User: The target is a 4-oxalocrotonate tautomerase domain-containing protein.

Target sequence: MPTVEVTSTPLTPSTRLKAAIRLTRWLAAHGSDPAHAVVSFRAAEPMTYFAGGMPLTKFEDGTGEDRRARWASVVCHIHPERDHTYRAELAEEIKEALGLAADTAHLMVRFEATQPDRVLYLESGSMTNGRPLPAGHSQETGHSQEKGSRHAHS

Starting minibinder: DDEIKEAARIILRAIDGGDEEDREFVEDLPEYLRFLRKYPPLFDRLISALIEEDPGFEDWYRRNIA

Computed backbone of the complex, before any changes:
């Protein structure tokens, strides 16, 4: 844990790979074990997602996949003790990773708390629990002031 | 196998392209590859694919990662 589940208009493999790496790096810089960071992508079928009663659609170029999401619905499973600053910064990082433009975007990011003892990983042939937060504190995010400072915590 | 080769091509294109959109991604690649070294099966497959696609990547690796 954490897990970032993206449902969006179809994205190219390049966008998905770069987003997954970017988000994994951000999560590692904010106290997660990158080996436990999972990012997944699912392309929305037509007429399956609606906001305000209106269907969400892909761009009309006809290629089937786009370099940027027209819209996305994202669920993040994170430690219950991650604070509002962490959630706000992760949502912003997701927005940037998906290339959403301010004038075309619908982005919803929802956070689900998942206790570390409710997640197990295969490590060296055994199942082990997810990593707890560092003792005594919710994860600080003081290095989020600049784009180039994503790795300051590590 | 084909997915690893596609990832290698995407990474090489970003390194070579000089695209402003890829600048931060490329700046972060050394830390990502150092992380991936902790997972030898995936690391070995990706590095082999990168070198196979572009033999000059081995010099880039020595300058930036090793």
């Amino acid at each position: 844990m954490p897990t970032v589940e993206v449902t969006s208009t179809p994205l190219t493999p390049s966008t998905r790979l770069k987003a997954a790496i970017r988000l994994t790096r951000w999560l590692a810089a904010h106290g997660s074990d990158p080996a436990h960071a999972v990012v997944s992508f699912r392309a929305a079928e037509p007429m399956t997602y609606f906001a305000g009663g209106m269907p969400l659609t892909k761009f009309e170029d006809g290629t089937g996949e786009d370099r940027r999401a027209r819209w996305a619905s994202v669920v993040c499973h994170i430690h219950p003790e991650r604070d509002h600053t962490y959630r706000a910064e992760l949502a912003e990082e997701i927005k940037e990773a998906l290339g959403l433009a301010a004038d075309t975007a619908h982005l919803m990011v929802r956070f689900e708390a998942t206790q570390p003892d409710r997640v197990l990983y295969l490590e060296s042939g055994s199942m082990t629990n997810g990593r707890p937060l560092p003792a005594g504190h919710s994860q600080e995010t003081g290095h989020s002031q600049e784009k180039g400072s994503r790795h300051a915590h590590s | 196998d084909d997915e690893i080769k596609e990832a290698a091509r995407i990474i090489l294109r970003a390194i070579d392209g000089g695209d402003e959109e890829d600048r931060e991604f490329v700046e972060d690649l050394p830390e990502y590859l150092r992380f991936l070294r902790k997972y030898p099966p995936l690391f070995d497959r990706l590095i082999s694919a990168l070198i196979e696609e572009d033999p000059g990547f081995e010099d880039w690796y020595r300058r930036n990662i090793a």

All structures and outcomes here are computational predictions, judged at the binding interface rather than measured.

What happens on mutating the binder's glutamate 21 to aspartate?

Expert: The mutation is predicted to be neutral, so the starting design remains the parent. This position in helix 2 keeps its negative charge on a shorter side chain. Neither design settles into a reliable placement on the target, so there are no contacts to compare.

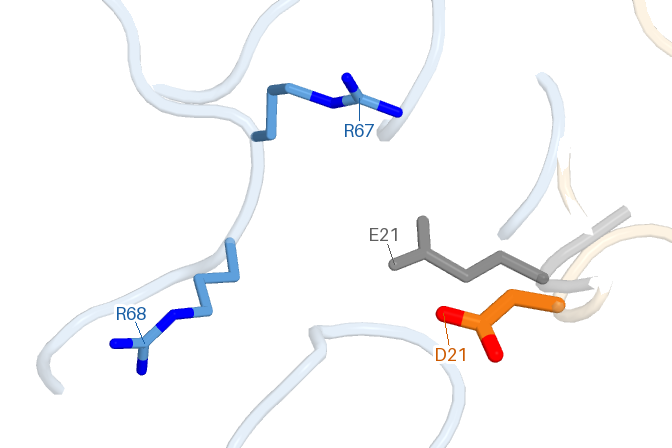
Binder glutamate 21 to aspartate, with the old side chain in gray, the new one in orange, and target Arg67 and Arg68 in blue. Here and below, any dashes link polar atoms that lie close in one sampled model; some don't hold up in repeat predictions, and the text doesn't count them.

User: And glutamate 21 to threonine?

Expert: Predicted affinity is again about the same, and the parent stays. Threonine removes the charge altogether, but the binder's placement is still uncertain, so this says little about what position 21 prefers in a formed interface.

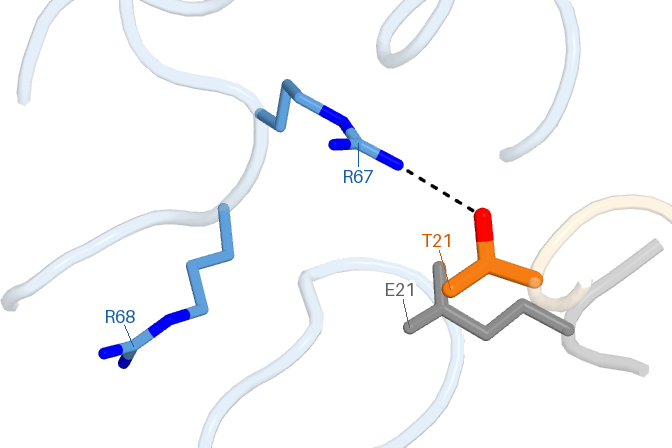
Binder glutamate 21 to threonine, with target Arg67 and Arg68.

User: What about phenylalanine 35 to alanine?

Expert: This variant comes out ahead in the prediction and becomes the parent. The binder now takes up a well-defined position, with its Ala35, in helix 2, just grazing target Ala28 and Pro34. Since alanine contributes so little contact, the likely benefit is the removal of a bulky ring that keeps the helix from seating.

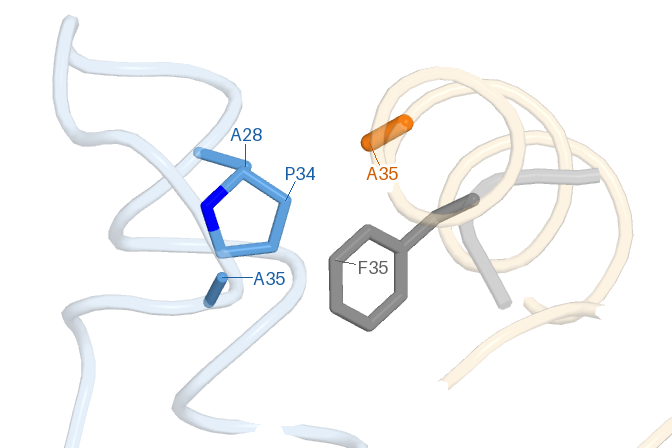
Binder phenylalanine 35 to alanine, with target Ala28, Pro34 and Ala35.

User: How does alanine 7 to isoleucine fare?

Expert: Predicted affinity is far lower, and the mutation is dropped. In the parent, Ala7 of helix 1 rests against target Leu17; with isoleucine, the binder can no longer be placed reliably. A side chain that branches next to the backbone may not fit where a methyl group sits comfortably.

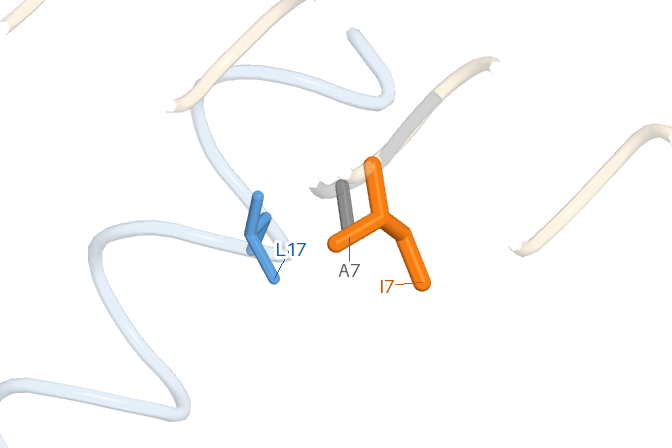
Binder alanine 7 to isoleucine, with target Leu17.

User: What does glutamate 31 to aspartate do?

Expert: It makes essentially no difference to the prediction, so the parent is unchanged. Either acid at this helix 2 position lies against target Arg25 and forms a salt bridge with it. The shorter side chain apparently still reaches the positive charge.

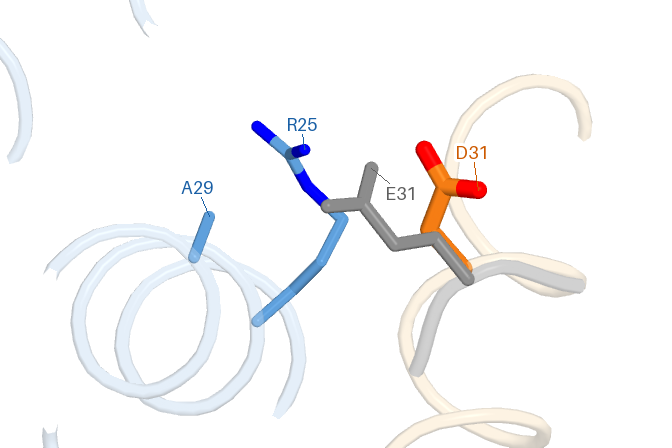
Binder glutamate 31 to aspartate, with target Arg25 and Ala29.

User: And leucine 42 to arginine?

Expert: That is predicted to be neutral too, and it is not kept. Binder Leu42, in helix 3, sits against target Ala35. Arginine preserves the contact and adds a hydrogen bond to that alanine's backbone, but the cost of restraining a long, charged side chain may cancel the gain.

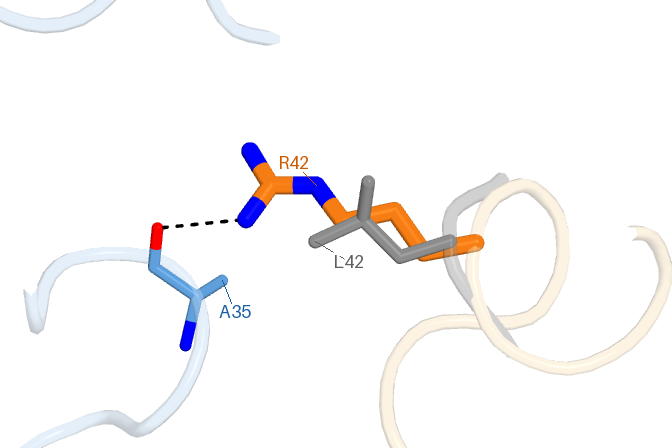
Binder leucine 42 to arginine, with target Ala35.

User: Suppose isoleucine 4 to leucine is combined with glutamate 31 to aspartate.

Expert: The pair is expected to help, and both mutations enter the parent. Binder position 4, in helix 1, has no consistent contact with the target as either residue, while Asp31 retains the packing and salt bridge with target Arg25. The aspartate is neutral alone, which points to Leu4 or to the combination, but the contacts do not explain the gain.

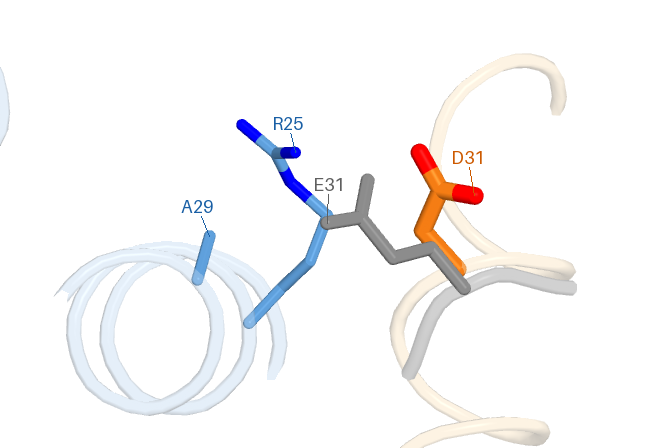
Binder glutamate 31 to aspartate, with target Arg25 and Ala29.

User: What about alanine 35 to phenylalanine in this parent?

Expert: Restoring the ring is predicted to be strongly deleterious, so alanine stays. Where binder Ala35 only brushes target Ala28 and Pro34, phenylalanine presses against target Arg25, Ala28 and Ala29, and the binder shifts. The added contact seems to come at the expense of the overall fit, consistent with the earlier result at this position.

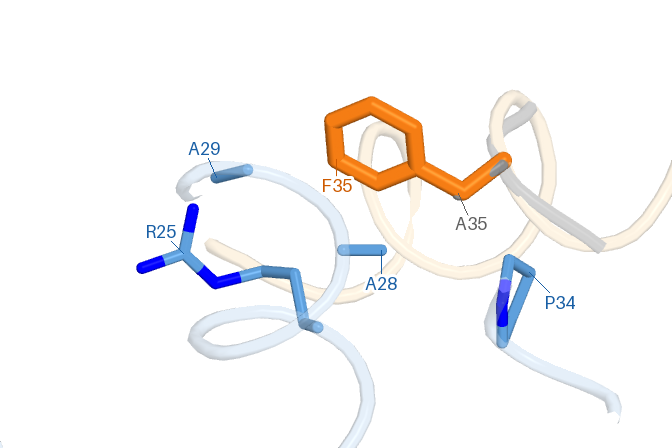
Binder alanine 35 to phenylalanine, with target Arg25, Ala28, Ala29 and Pro34.

User: How about phenylalanine 25 to valine with leucine 42 to methionine?

Expert: This variant comes out behind in the prediction, and neither mutation is kept. Binder Val25, in helix 2, still meets target Lys18 and Ile21, and binder Met42 still meets target Ala35. Valine offers less nonpolar surface than phenylalanine, a plausible cost, but the two effects cannot be separated here.

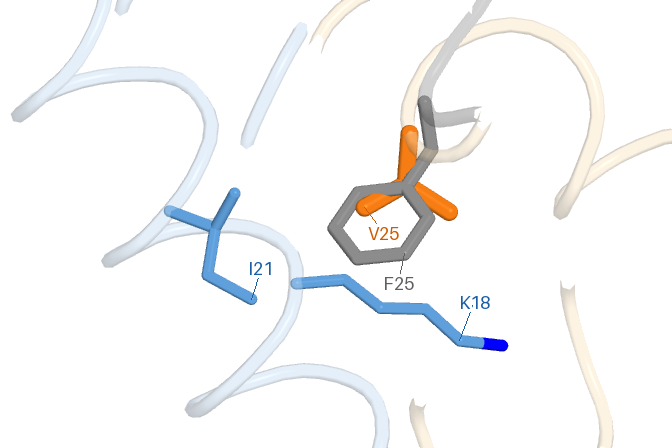
Binder phenylalanine 25 to valine, with target Lys18 and Ile21.

User: And alanine 7 to glutamine with aspartate 28 to glutamate?

Expert: Together they are expected to hurt, so the parent stands. Binder Gln7 keeps the contact with target Leu17, but puts a larger, polar group against a hydrophobic one. Binder Glu28, in helix 2, keeps the packing and salt bridge with target Arg25, yet comes close to the like charge of target Glu93. Either change could be responsible.

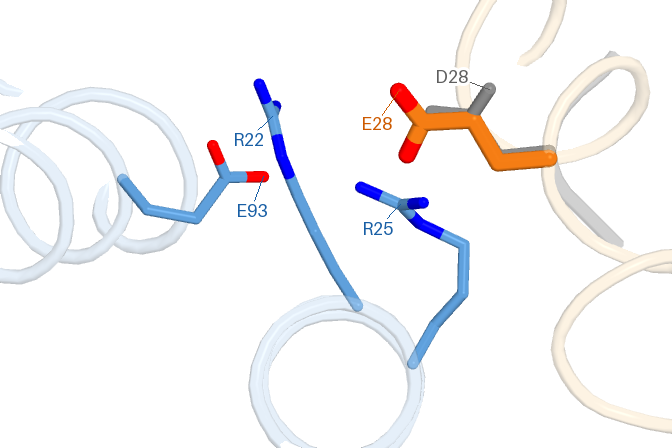
Binder aspartate 28 to glutamate, with target Arg22, Arg25 and Glu93.

User: What happens with phenylalanine 25 to isoleucine?

Expert: Predicted affinity is much lower, and phenylalanine stays. The ring lies against both target Lys18 and Ile21, whereas isoleucine reaches only Lys18.

Other contacts rearrange as well. Binder Asp22 loses its salt bridge with target Lys18, binder Glu24 switches from target Arg22 to Lys18, and binder Tyr32 leaves target Arg25. New contacts, binder Ile10 with target Pro13 and binder Glu21 with target Arg67, apparently do not compensate. The ring probably helps hold the whole interface in register.

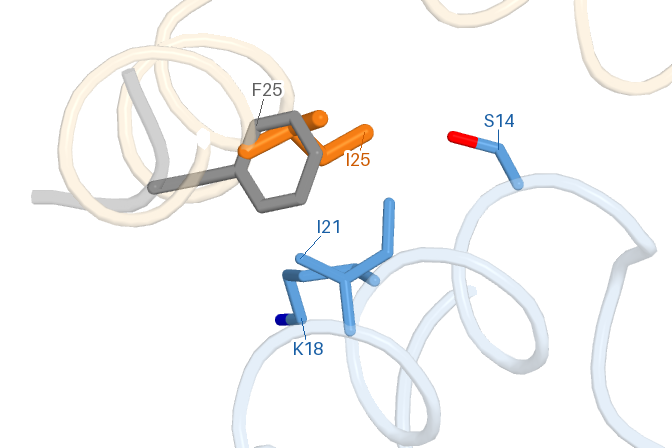
Binder phenylalanine 25 to isoleucine, with target Ser14, Lys18 and Ile21.

User: And phenylalanine 25 to glutamine?

Expert: It falls far behind the parent in the prediction and is discarded. The binder no longer has a dependable placement. A polar amide is presumably a poor substitute for a ring that covers target Ile21 and the hydrocarbon stem of target Lys18.

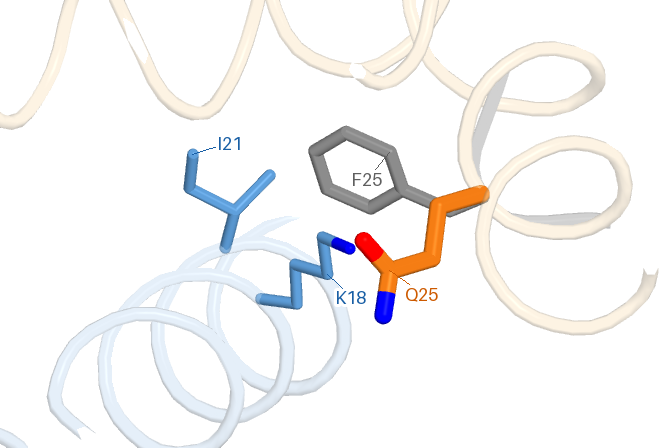
Binder phenylalanine 25 to glutamine, overlaid on the parent's pose, with target Lys18 and Ile21.

User: What does isoleucine 10 to threonine do?

Expert: The mutation is predicted to be deleterious, so the parent keeps isoleucine. Both side chains reach from helix 1 to target Ser14, Leu17 and Lys18. With the partners unchanged, the likely difference is that the smaller, more polar threonine fills this patch less well.

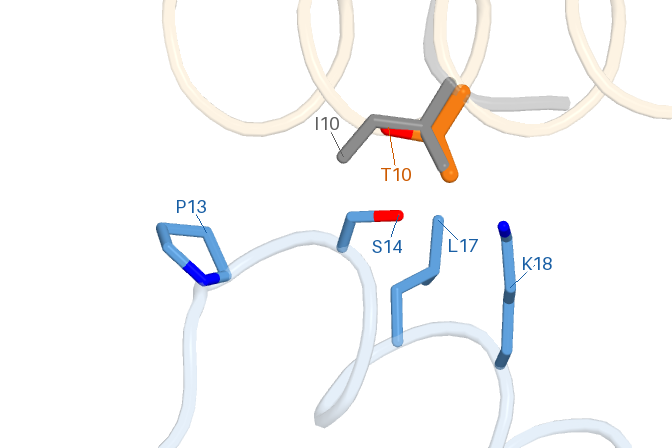
Binder isoleucine 10 to threonine, with target Pro13, Ser14, Leu17 and Lys18.

User: How does tyrosine 39 to serine fare?

Expert: Predicted affinity is higher, making this variant the new parent. Binder Tyr39, in the loop after helix 2, hydrogen-bonds to target Asp33 and leans on target Asp33 and Ala35. Serine gives up the packing but keeps the hydrogen bond. This suggests that the hydroxyl is the useful part, and that a compact side chain presents it more easily.

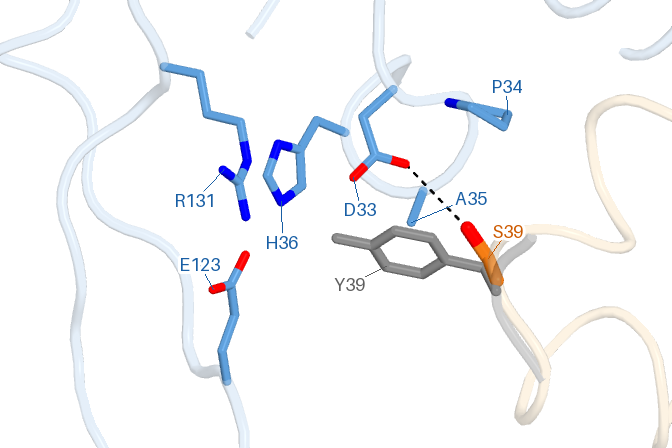
Binder tyrosine 39 to serine, with target residues including Asp33, Pro34 and Ala35.

User: What about glutamate 6 to glutamine with tyrosine 32 to valine?

Expert: The pair is expected to hurt badly and is not carried forward. In the parent, Glu6 of helix 1 only skims target Pro13, while Tyr32 of helix 2 lies across target Ile21, Thr24 and Arg25. The variant cannot be placed with confidence. Losing the broad aromatic contact is the likelier cause, though this variant does not isolate it.

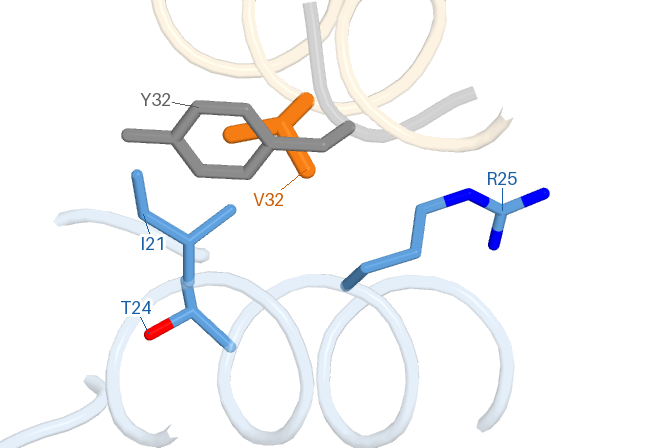
Binder tyrosine 32 to valine, with target Ile21, Thr24 and Arg25.

User: And aspartate 22 to glutamine?

Expert: Predicted affinity is lower, so aspartate stays. The salt bridge from this helix 2 position to target Lys18 becomes a hydrogen bond, and binder Asp19 also loses its salt bridge with target Arg67. A neutral amide can still reach the lysine, but seemingly cannot replace the attraction between opposite charges.

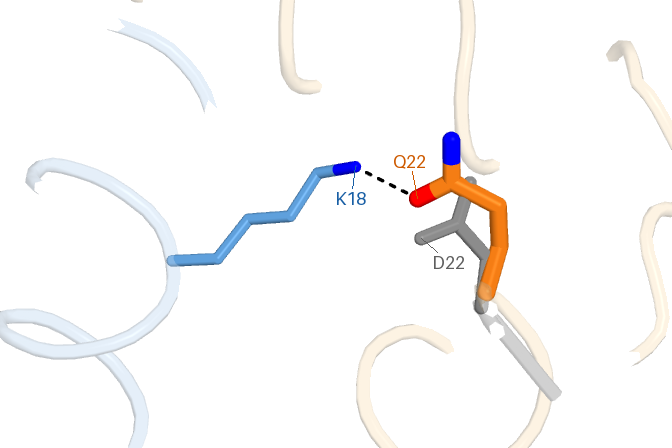
Binder aspartate 22 to glutamine, with target Lys18.

User: Suppose tyrosine 32 to valine is paired with proline 41 to arginine.

Expert: This variant comes out far behind in the prediction, leaving the parent as it is. Binder Pro41, in helix 3, has no lasting target contact, unlike Tyr32 with its hold on target Ile21, Thr24 and Arg25. Once again the binder's placement becomes uncertain. Two such results sharing Val32 implicate the loss of tyrosine, although that mutation never appears alone.

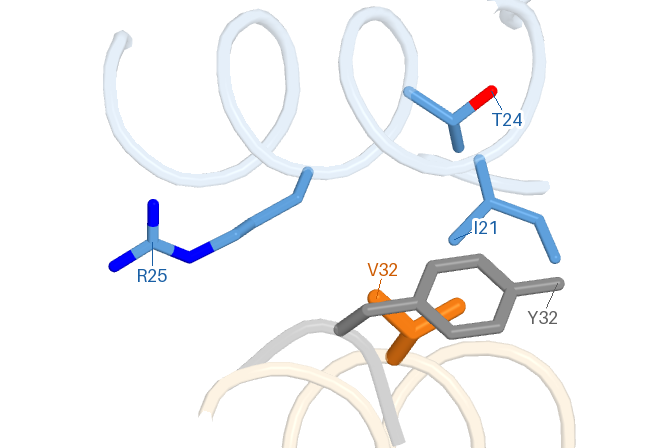
Binder tyrosine 32 to valine, with target Ile21, Thr24 and Arg25.

User: What happens with aspartate 22 to phenylalanine?

Expert: It is predicted to be strongly deleterious and is dropped. The ring rests against target Lys18 but cannot form the aspartate's salt bridge. Glutamine, which at least hydrogen-bonds there, costs less, so this position appears to need a polar partner for the lysine, preferably a charged one.

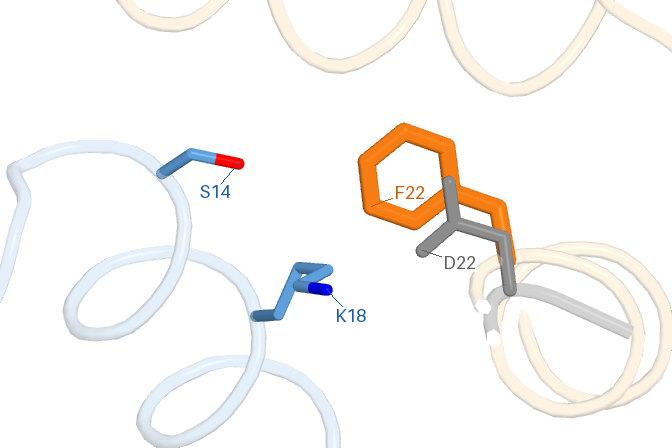
Binder aspartate 22 to phenylalanine, with target Ser14 and Lys18.

User: And aspartate 2 to proline?

Expert: The mutation is predicted to be beneficial and joins the parent. Neither residue makes a steady contact with the target, so the contacts offer no explanation. Proline often suits the first turn of a helix and might steady the start of helix 1, but that is conjecture.

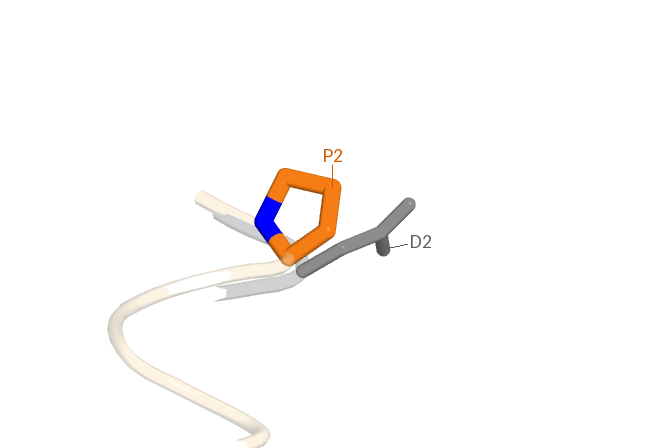
Binder aspartate 2 to proline, with no target residue near enough to be drawn.

User: Which design is best overall?

Expert: It is the variant that adds Pro2: DPELKEAARIILRAIDGGDEEDREFVEDLPDYLRALRKSPPLFDRLISALIEEDPGFEDWYRRNIA

Its predicted affinity is far higher than the starting design's, and its interface is modelled with confidence. It carries aspartate 2 to proline, isoleucine 4 to leucine, glutamate 31 to aspartate, phenylalanine 35 to alanine and tyrosine 39 to serine.

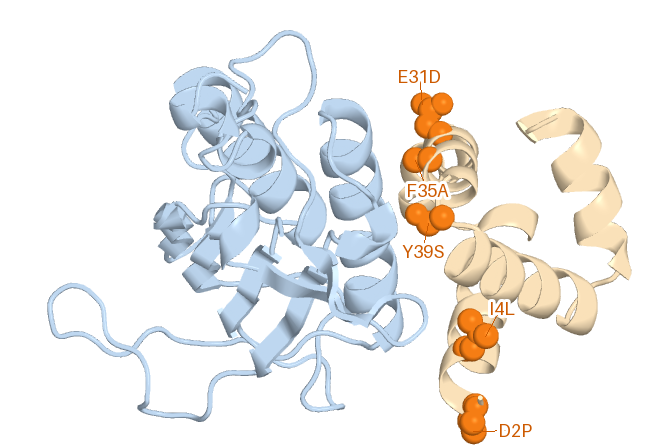
The final complex, with the target in pale blue, the binder in pale orange and the side chains that differ from the start as orange spheres.

User: What does this target want from a binder?

Expert: The predictions favor closely fitted nonpolar packing along the target's helical stretch from Ser14 to Arg25. Binder helix 1 supplies a small Ala7 against target Leu17, a hydrophobic Ile10 against target Ser14, Leu17 and Lys18, and Ile11, which no variant tests, against target Ile21. Binder helix 2 supplies the aromatic rings, Phe25 over target Lys18 and Ile21, and Tyr32 over target Ile21, Thr24 and Arg25.

Around that core, they favor acids facing the target's basic residues. The clearest case is binder Asp22 with target Lys18. In the final model, binder Asp19 and Glu21 also pair with target Arg67, and binder Asp28 with target Arg25. Binder position 31 lies against that same arginine and accepts either acid.

Near target Ala28 through Ala35, they favor small binder side chains: alanine at 35, and serine at 39 to hydrogen-bond with target Asp33. Binder position 42 tolerates leucine or arginine against target Ala35.

The changes they disfavor are adding bulk at binder positions 7 or 35, replacing the rings at 25 or probably 32, making position 10 smaller and polar, and removing the negative charge at 22.